Scientist: The target is coenzyme PQQ synthesis protein D (PqqD) from Microbacterium: MSGYRISPHTAWIEASEHDGPDHVVWAAHLGSGAQFEFTDTGWLIWMLLSDGIGDARALATELARIHAELGAEASRSPFDESTVSAFLADLLADGLVVIDV

The starting binder is a nanobody, numbered sequentially rather than by an antibody scheme: DVQLVESGGGLVQPGGSLRLSCAASGFTFSHYDMGWFRQAPGKEREFIGAIEPGSGETYYAVSEKGRFTISRDNSKNTLYLQMNSLRPEDTAVYYCAARLSYYGPLGIEGFRYWGQGTLVTVSS

Computed backbone of the complex, before any changes:
Amino acid sequence: MSGYRISPHTAWIEASEHDGPDHVVWAAHLGSGAQFEFTDTGWLIWMLLSDGIGDARALATELARIHAELGAEASRSPFDESTVSAFLADLLADGLVVIDV
Amino acid sequence: DVQLVESGGGLVQPGGSLRLSCAASGFTFSHYDMGWFRQAPGKEREFIGAIEPGSGETYYAVSEKGRFTISRDNSKNTLYLQMNSLRPEDTAVYYCAARLSYYGPLGIEGFRYWGQGTLVTVSS
């Protein structure tokens, strides 16, 4: 089972390091100049990708673990594996990730 | 497969009201932002508004503020558009659209899934 990794053609920052809000990633495709924002769960998925966790099942497992550690006050239920897979497919279609061989 | 099916379009007189529905399947509805767009003859597709799944927070195009209300029912996987005080210039094909929450190109774009549309005609 293959996972994904952030493309070398993707530039990104955590918004909080540049006077922006917490739990937000700002990303850009260096070839096209297209710009993106990932918030909350999207921010978590991106940060886990940057740490080397790029498999949809592993990502969904980590999201569920983090949600459980935060308790019932999480604003929404964690993404299931199918929704994580959809998120990764969208990242691939936008050229922000590549398949990790 | 992801499927969005609009219904409720038809002929209505100026000043009338109409409620559109959009039945969604093939994805976890509660994780998606849902939106309404329309396209009048000879014009570009235009954004009407969108609704977030959790908070129910809505965003409307300025021109449609006050006449249109977007709502959703996550238990029925259904999006709604209530249209009041209809005018002839509201005549268009109305489209339902979906995008993943927390994922966005900066700007208004990002709706990746679309219905086939329902025609609304406002005419005396």
């Amino acid at each position: 089972m293959s996972g994904y990794r952030i493309s070398p053609h993707t530039a990104w920052i955590e918004a909080s390091e540049h006077d922006g809000p917490d739990h937000v990633v700002w990303a850009a495709h260096l070839g096209s100049g297209a710009q993106f924002e990932f918030t909350d769960t999207g921010w978590l998925i991106w940060m886990l990708l940057s740490d080397g966790i790029g498999d949809a099942r592993a990502l969904a497992t980590e999201l569920a673990r983090i949600h459980a550690e935060l308790g019932a006050e999480a604003s929404r239920s964690p993404f299931d594996e199918s929704t994580v897979s959809a998120f990764l497919a969208d990242l691939l279609a936008d050229g922000l990730v590549v398949i990790d061989v | 497969d992801v499927q969005l099916v609009e219904s409720g379009g038809g002929l209505v007189q100026p000043g009338g009201s109409l409620r559109l529905s959009c039945a969604a399947s093939g994805f976890t509805f509660s994780h998606y932002d849902m939106g309404w767009f329309r396209q009048a003859p000879g014009k570009e597709r235009e954004f009407i508004g969108a609704i977030e799944p959790g908070s129910g927070e809505t965003y409307y195009a300025v021109s449609e503020k006050g006449r249109f209300t977007i709502s959703r029912d996550n238990s029925k996987n259904t999006l709604y558009l209530q249209m009041n005080s209809l005018r002839p210039e509201d005549t268009a094909v109305y489209y339902c659209a979906a995008r993943l929450s927390y994922y966005g190109p900066l700007g208004i774009e990002g709706f990746r899934y679309w219905g086939q549309g329902t025609l609304v005609t406002v005419s005396s």

Where does it sit?

Colleague: Its CDR3 runs along the target strand from Gln35 to Thr39 and meets the helix bearing Phe87, Asp90 and Asp94. CDR1 and CDR2 lie by the target loop containing Arg76 and Phe79. These structures and binding effects, however plausible, are computed and not measured.

Scientist: Call the best design so far the parent. The first step combines L106I and R112K in CDR3. Leu106 lies against target Gln35, Phe36 and Glu37, and Arg112 forms salt bridges with target Asp90 and Asp94. Would the pair be expected to raise or lower binding?

Colleague: Lower it, and by a lot, so the parent stays. No reliable pose emerges. Both mutations keep the chemical class but alter shape, which may matter at either position.

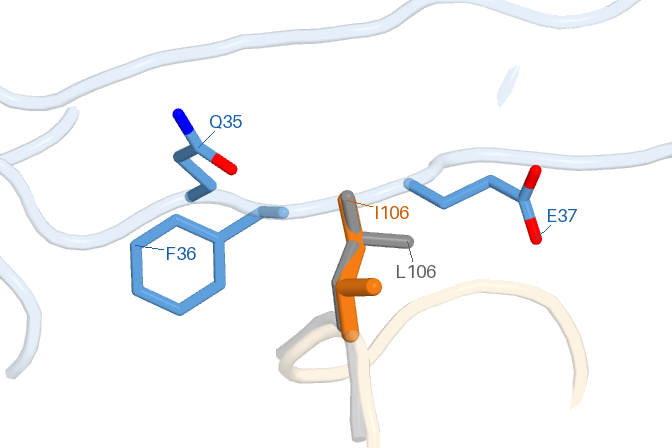
L106I beside target Gln35, Phe36 and Glu37, with the old side chain gray, the new one orange and target residues blue. Throughout, dashed lines are the polar contacts of just the one model drawn; the discussion ignores those that don't recur across predictions.

Scientist: Binder Pro53 rests on target Arg76, while Ser101 only grazes target Arg76, Phe79 and Phe87. Following P53D and S101G, how does the binder compare with the parent?

Colleague: It is predicted to bind worse, and neither mutation is kept. Its placement is uncertain. Losing a proline and adding a glycine could each loosen a loop, but their effects can't be separated.

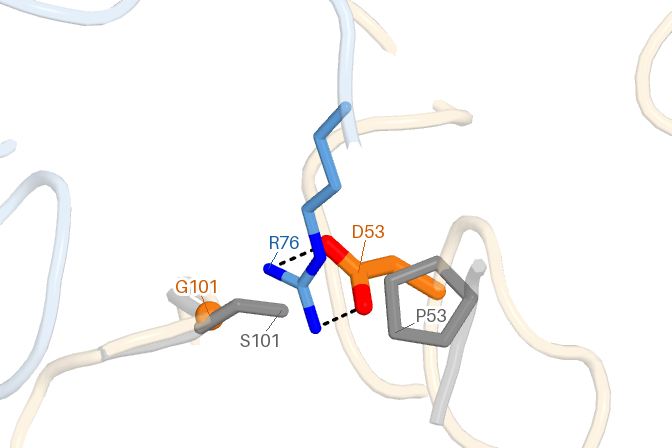
S101G and P53D with target Arg76.

Scientist: His31 in CDR1 sits against target Phe79 and Thr83. What is the verdict on H31G: tighter, looser or the same?

Colleague: Much looser in the prediction, so His31 stays. The variant has no dependable pose. Glycine leaves no side chain to cover that patch, which probably costs CDR1 its foothold.

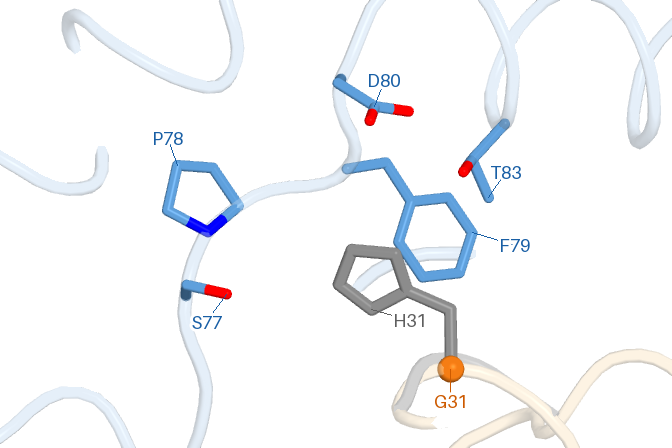
H31G laid onto the parent's pose, near target Phe79, Asp80 and Thr83.

Scientist: Binder Gly104 makes a backbone hydrogen bond with target Glu37. Is the G104R variant a tighter or a looser binder?

Colleague: Tighter, as modelled, and it becomes the parent. The backbone bond persists with no new contact, so the contacts don't explain the gain. A residue less flexible than glycine might steady the pairing with the strand.

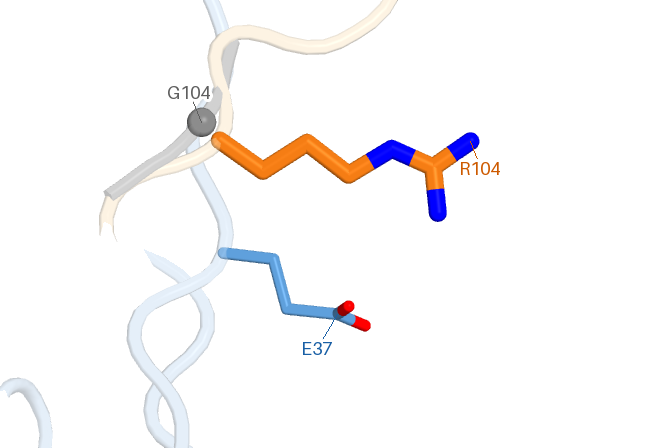
G104R with target Glu37.

Scientist: Would R112E, at the arginine bridging target Asp90 and Asp94, be expected to raise or lower binding?

Colleague: Most likely lower it sharply, and the parent stands. No convincing complex is predicted. Glutamate would put a negative charge beside two aspartates, presumably turning attraction into repulsion.

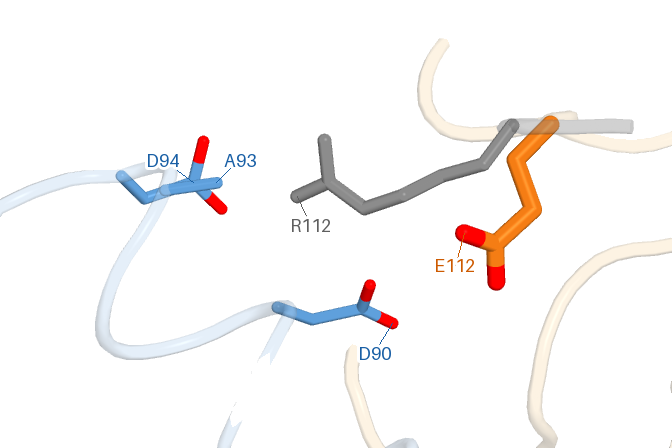
R112E with target Asp90, Ala93 and Asp94.

Scientist: Following R112K alone, at the same salt bridges, how does the binder compare?

Colleague: It is predicted to bind far worse, so Arg112 remains. Again the pose is unresolved. Positive charge alone seems insufficient: arginine's broad guanidinium group can probably span both aspartates in a way that lysine's single amine cannot.

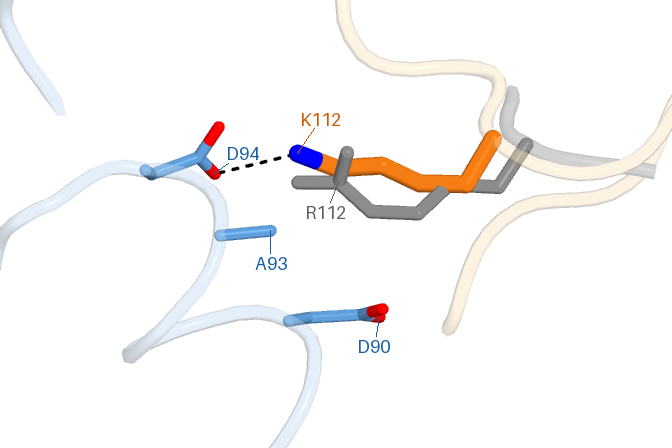
R112K with target Asp90, Ala93 and Asp94.

Scientist: Binder Tyr103 nestles among target Phe36, Phe38, Phe87, Asp90 and Leu91. It hydrogen-bonds to Asp94 and to the backbone of Asp90 and Leu91. Your verdict on Y103R?

Colleague: Far looser, by prediction, and it is dropped. No trustworthy pose is found. Tyrosine offers a ring for the hydrophobic pocket and a hydroxyl for its polar edge, whereas arginine would probably bury a charge among the phenylalanines.

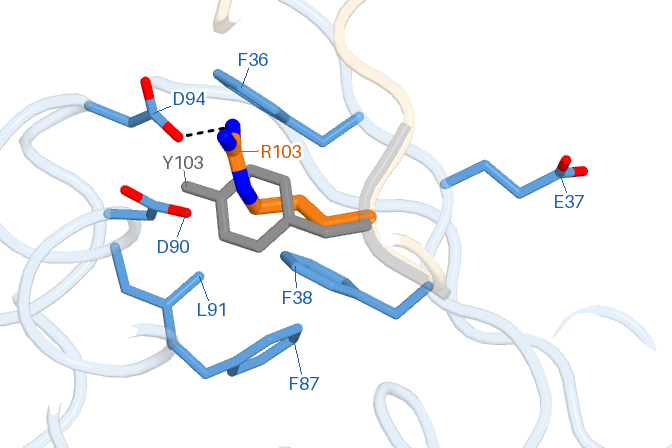
Y103R amid target Phe36, Phe38, Phe87, Asp90, Leu91 and Asp94.

Scientist: Binder Leu106 pairs its backbone with target Gln35 and lies across Gln35 to Glu37. Is L106R tighter or looser than the parent?

Colleague: Much looser, the prediction says, so leucine stays. The variant can't be placed reliably. A long, charged side chain may be a poor substitute for compact, nonpolar packing on this strand.

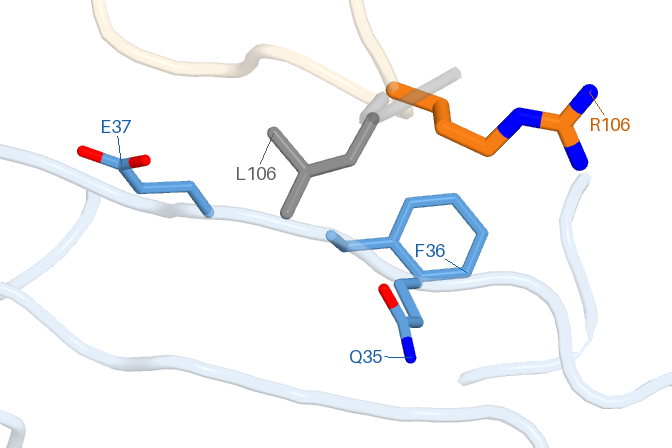
L106R with target Gln35, Phe36 and Glu37.

Scientist: Would L106W, on that same stretch of strand, be expected to raise or lower binding?

Colleague: Lower it greatly, leaving the parent unchanged. This variant also lacks a clear pose. Tryptophan is hydrophobic but bulky, so together with the arginine result it suggests that leucine's size and shape matter.

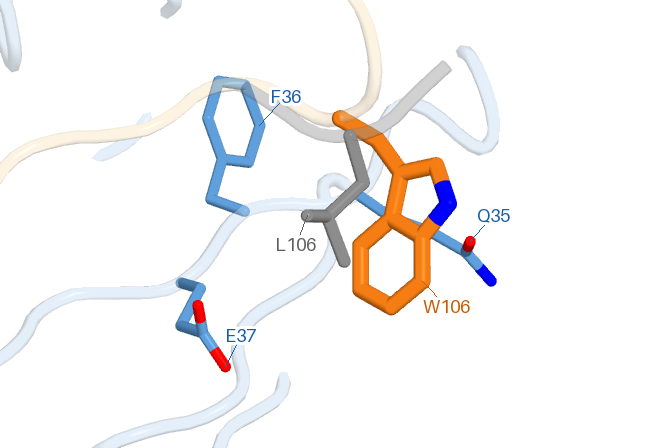
L106W with target Gln35, Phe36 and Glu37.

Scientist: This step pairs Y102G with R104V. Tyr102 touches target Thr39, Asp40, Thr41 and Phe79, with a backbone bond to Thr39. Arg104 has its backbone bond to target Glu37. How does the variant compare?

Colleague: It is predicted to bind better, and both mutations pass into the new parent. Both backbone bonds survive, the tyrosine's packing disappears, and Val104 now leans on Glu37. Valine favors extended backbones, and glycine may ease the loop's fit, but neither can be credited alone.

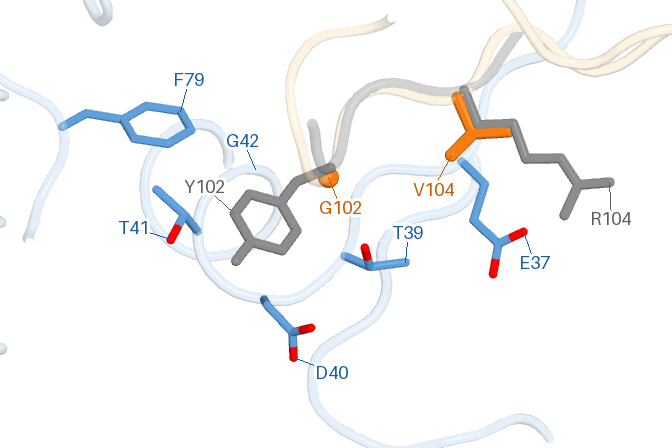
Y102G and R104V with target Glu37, Thr39, Asp40, Thr41 and Phe79.

Scientist: Tyr32 in CDR1 just brushes target Ala86. Tighter, looser or the same for Y32F?

Colleague: Far looser, as computed, so Tyr32 is retained. Phe32 makes no lasting target contact. Binder His31 gains hydrogen bonds to target Ser77, while Leu106 loses its packing against target Glu37. These shifts hardly explain so large a loss, though the missing hydroxyl may have helped organize the binder's loops.

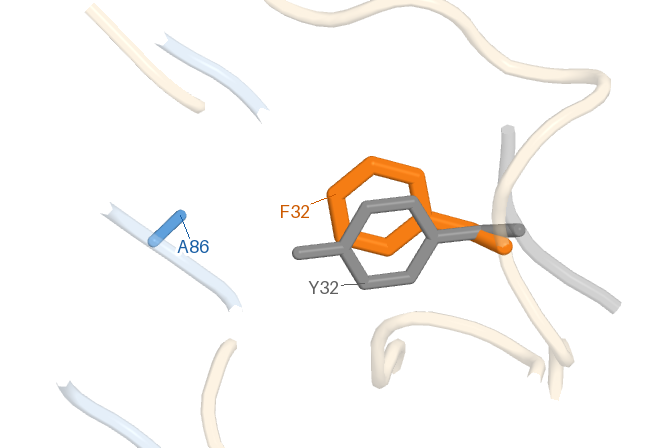
Y32F with target Ala86.

Scientist: Binder Leu100 presses against target Phe79, Ala86 and Phe87. Is the L100N variant tighter or looser?

Colleague: It is predicted to be much looser and is set aside. No firm pose results. Asparagine is near leucine in size, but its amide would probably give up water without finding partners on this nonpolar patch.

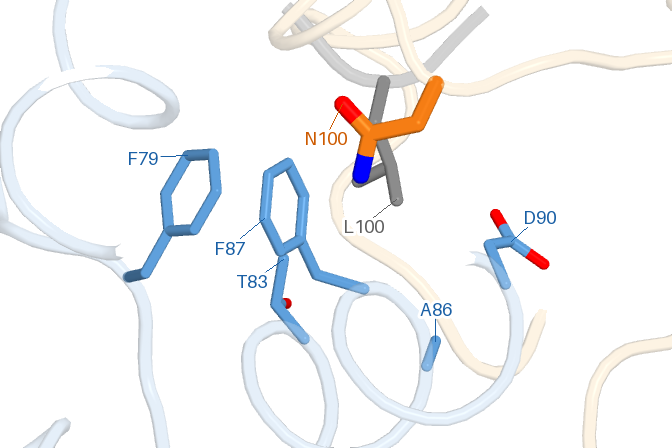
L100N with target Phe79, Ala86 and Phe87.

Scientist: Binder Gly102 bonds to the backbone of target Thr39, and Tyr113 hydrogen-bonds to target Asp90. Would G102Y with Y113G be expected to raise or lower binding?

Colleague: Lower it substantially, so the parent holds. Tyr102 contacts target Asp40, Thr41, Arg76 and Phe79 and hydrogen-bonds to Arg76, but the Thr39 bond is gone. Gly113 has no stable contact, and binder Tyr103 loses its bond to the Asp90 backbone, although binder Thr28 gains one to target Asp80. The lost bonds may outweigh the additions, and either mutation could be responsible.

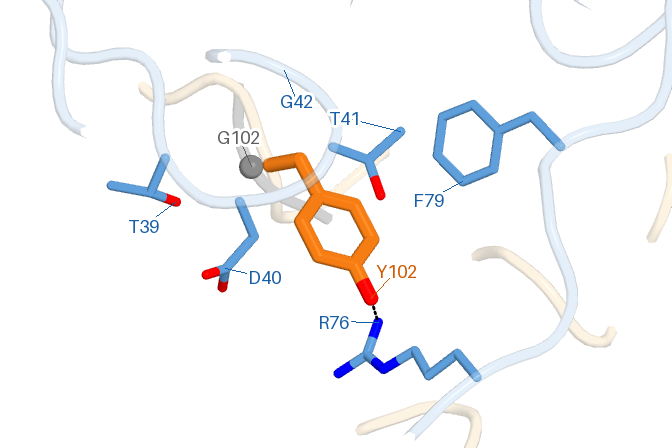
G102Y with target Thr39, Asp40, Thr41, Arg76 and Phe79.

Scientist: Ile108 in CDR3 has no persistent contact with the target. Following I108G, how does the binder compare?

Colleague: Its predicted binding is better, making it the parent. Gly108 doesn't engage the target either, but binder Ser101 gains a hydrogen bond to target Arg76. The benefit is probably indirect, perhaps from letting CDR3 settle differently.

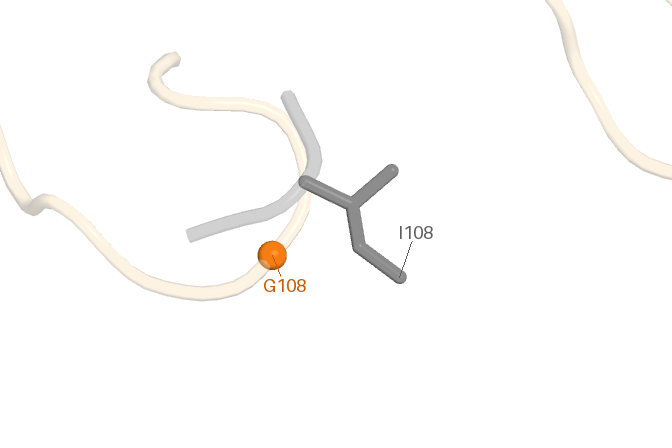
I108G, with no target residue near enough to draw.

Scientist: What is the verdict on G102L, where the glycine makes only its backbone bond to target Thr39?

Colleague: Much looser, as modelled, so Gly102 stays. Leucine keeps that bond and touches target Thr41, Gly42, Phe79 and Phe87. Binder Thr28 and Leu100 also gain contacts, with target Asp80 and Thr83 respectively. However, Ser101 loses its bond to target Arg76, Tyr103 its bond to the target's Leu91 backbone, and Leu106 its packing on target Glu37. Bulk here seems to disturb the rest of CDR3.

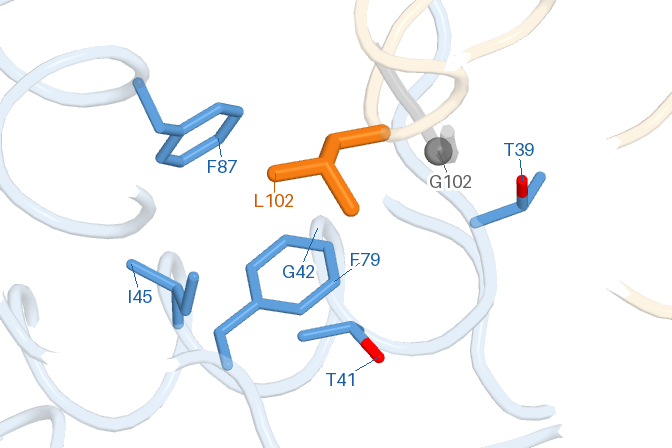
G102L with target Thr39, Thr41, Gly42, Phe79 and Phe87.

Scientist: Binder His31 rests on target Phe79 and Thr83, and Pro105 on target Phe36. Is a variant with H31T and P105R tighter or looser?

Colleague: Far looser by prediction, and neither is kept. Thr31 reaches only Thr83, while Arg105 still touches Phe36. Binder Ser101, Tyr103 and Tyr113 lose their respective hydrogen bonds to target Arg76, Leu91 and Asp90. Reduced cover of Phe79, loss of proline's rigidity, or both could be the cause.

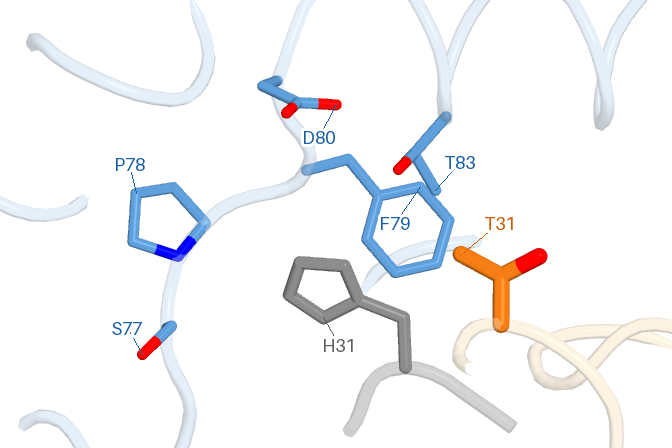
H31T near target Phe79, Asp80 and Thr83.

Scientist: Which design ranks best overall?

Colleague: The one carrying Y102G, G104V and I108G relative to the start. It is predicted to bind far better than the start, with a confidently modelled interface: DVQLVESGGGLVQPGGSLRLSCAASGFTFSHYDMGWFRQAPGKEREFIGAIEPGSGETYYAVSEKGRFTISRDNSKNTLYLQMNSLRPEDTAVYYCAARLSGYVPLGGEGFRYWGQGTLVTVSS

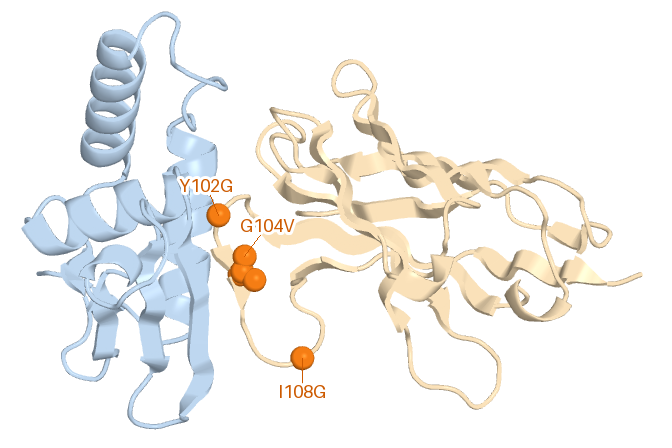
The final complex, with the target pale blue, the binder pale orange and side chains that differ from the start as orange spheres.

Scientist: So what does this target want from a binder?

Colleague: The predictions favor a CDR3 whose backbone pairs with the target strand, with binder positions 102, 104 and 106 bonding to Thr39, Glu37 and Gln35. They favor glycine at 102 and leucine at 106, with Pro105 against target Phe36. At 104, arginine outranks glycine, and valine appears in the best design, though its own contribution isn't isolated.

Along the target helix, they favor nonpolar Leu100 against Ala86 and Phe87, Tyr103 with its ring in the aromatic pocket and its hydroxyl bonded, and Arg112 across Asp90 and Asp94, with Tyr113 also bonding to Asp90. In CDR1, they prefer His31 over target Phe79 and Thr83. Binder Tyr32 and Gly108 are preferred too, despite little or no direct contact.

They argue against lysine or glutamate at 112, arginine at 103, arginine or tryptophan at 106, asparagine at 100, glycine at 31 and phenylalanine at 32. They also discourage bulk at 102, where extra local packing can come at the expense of contacts along the rest of the loop.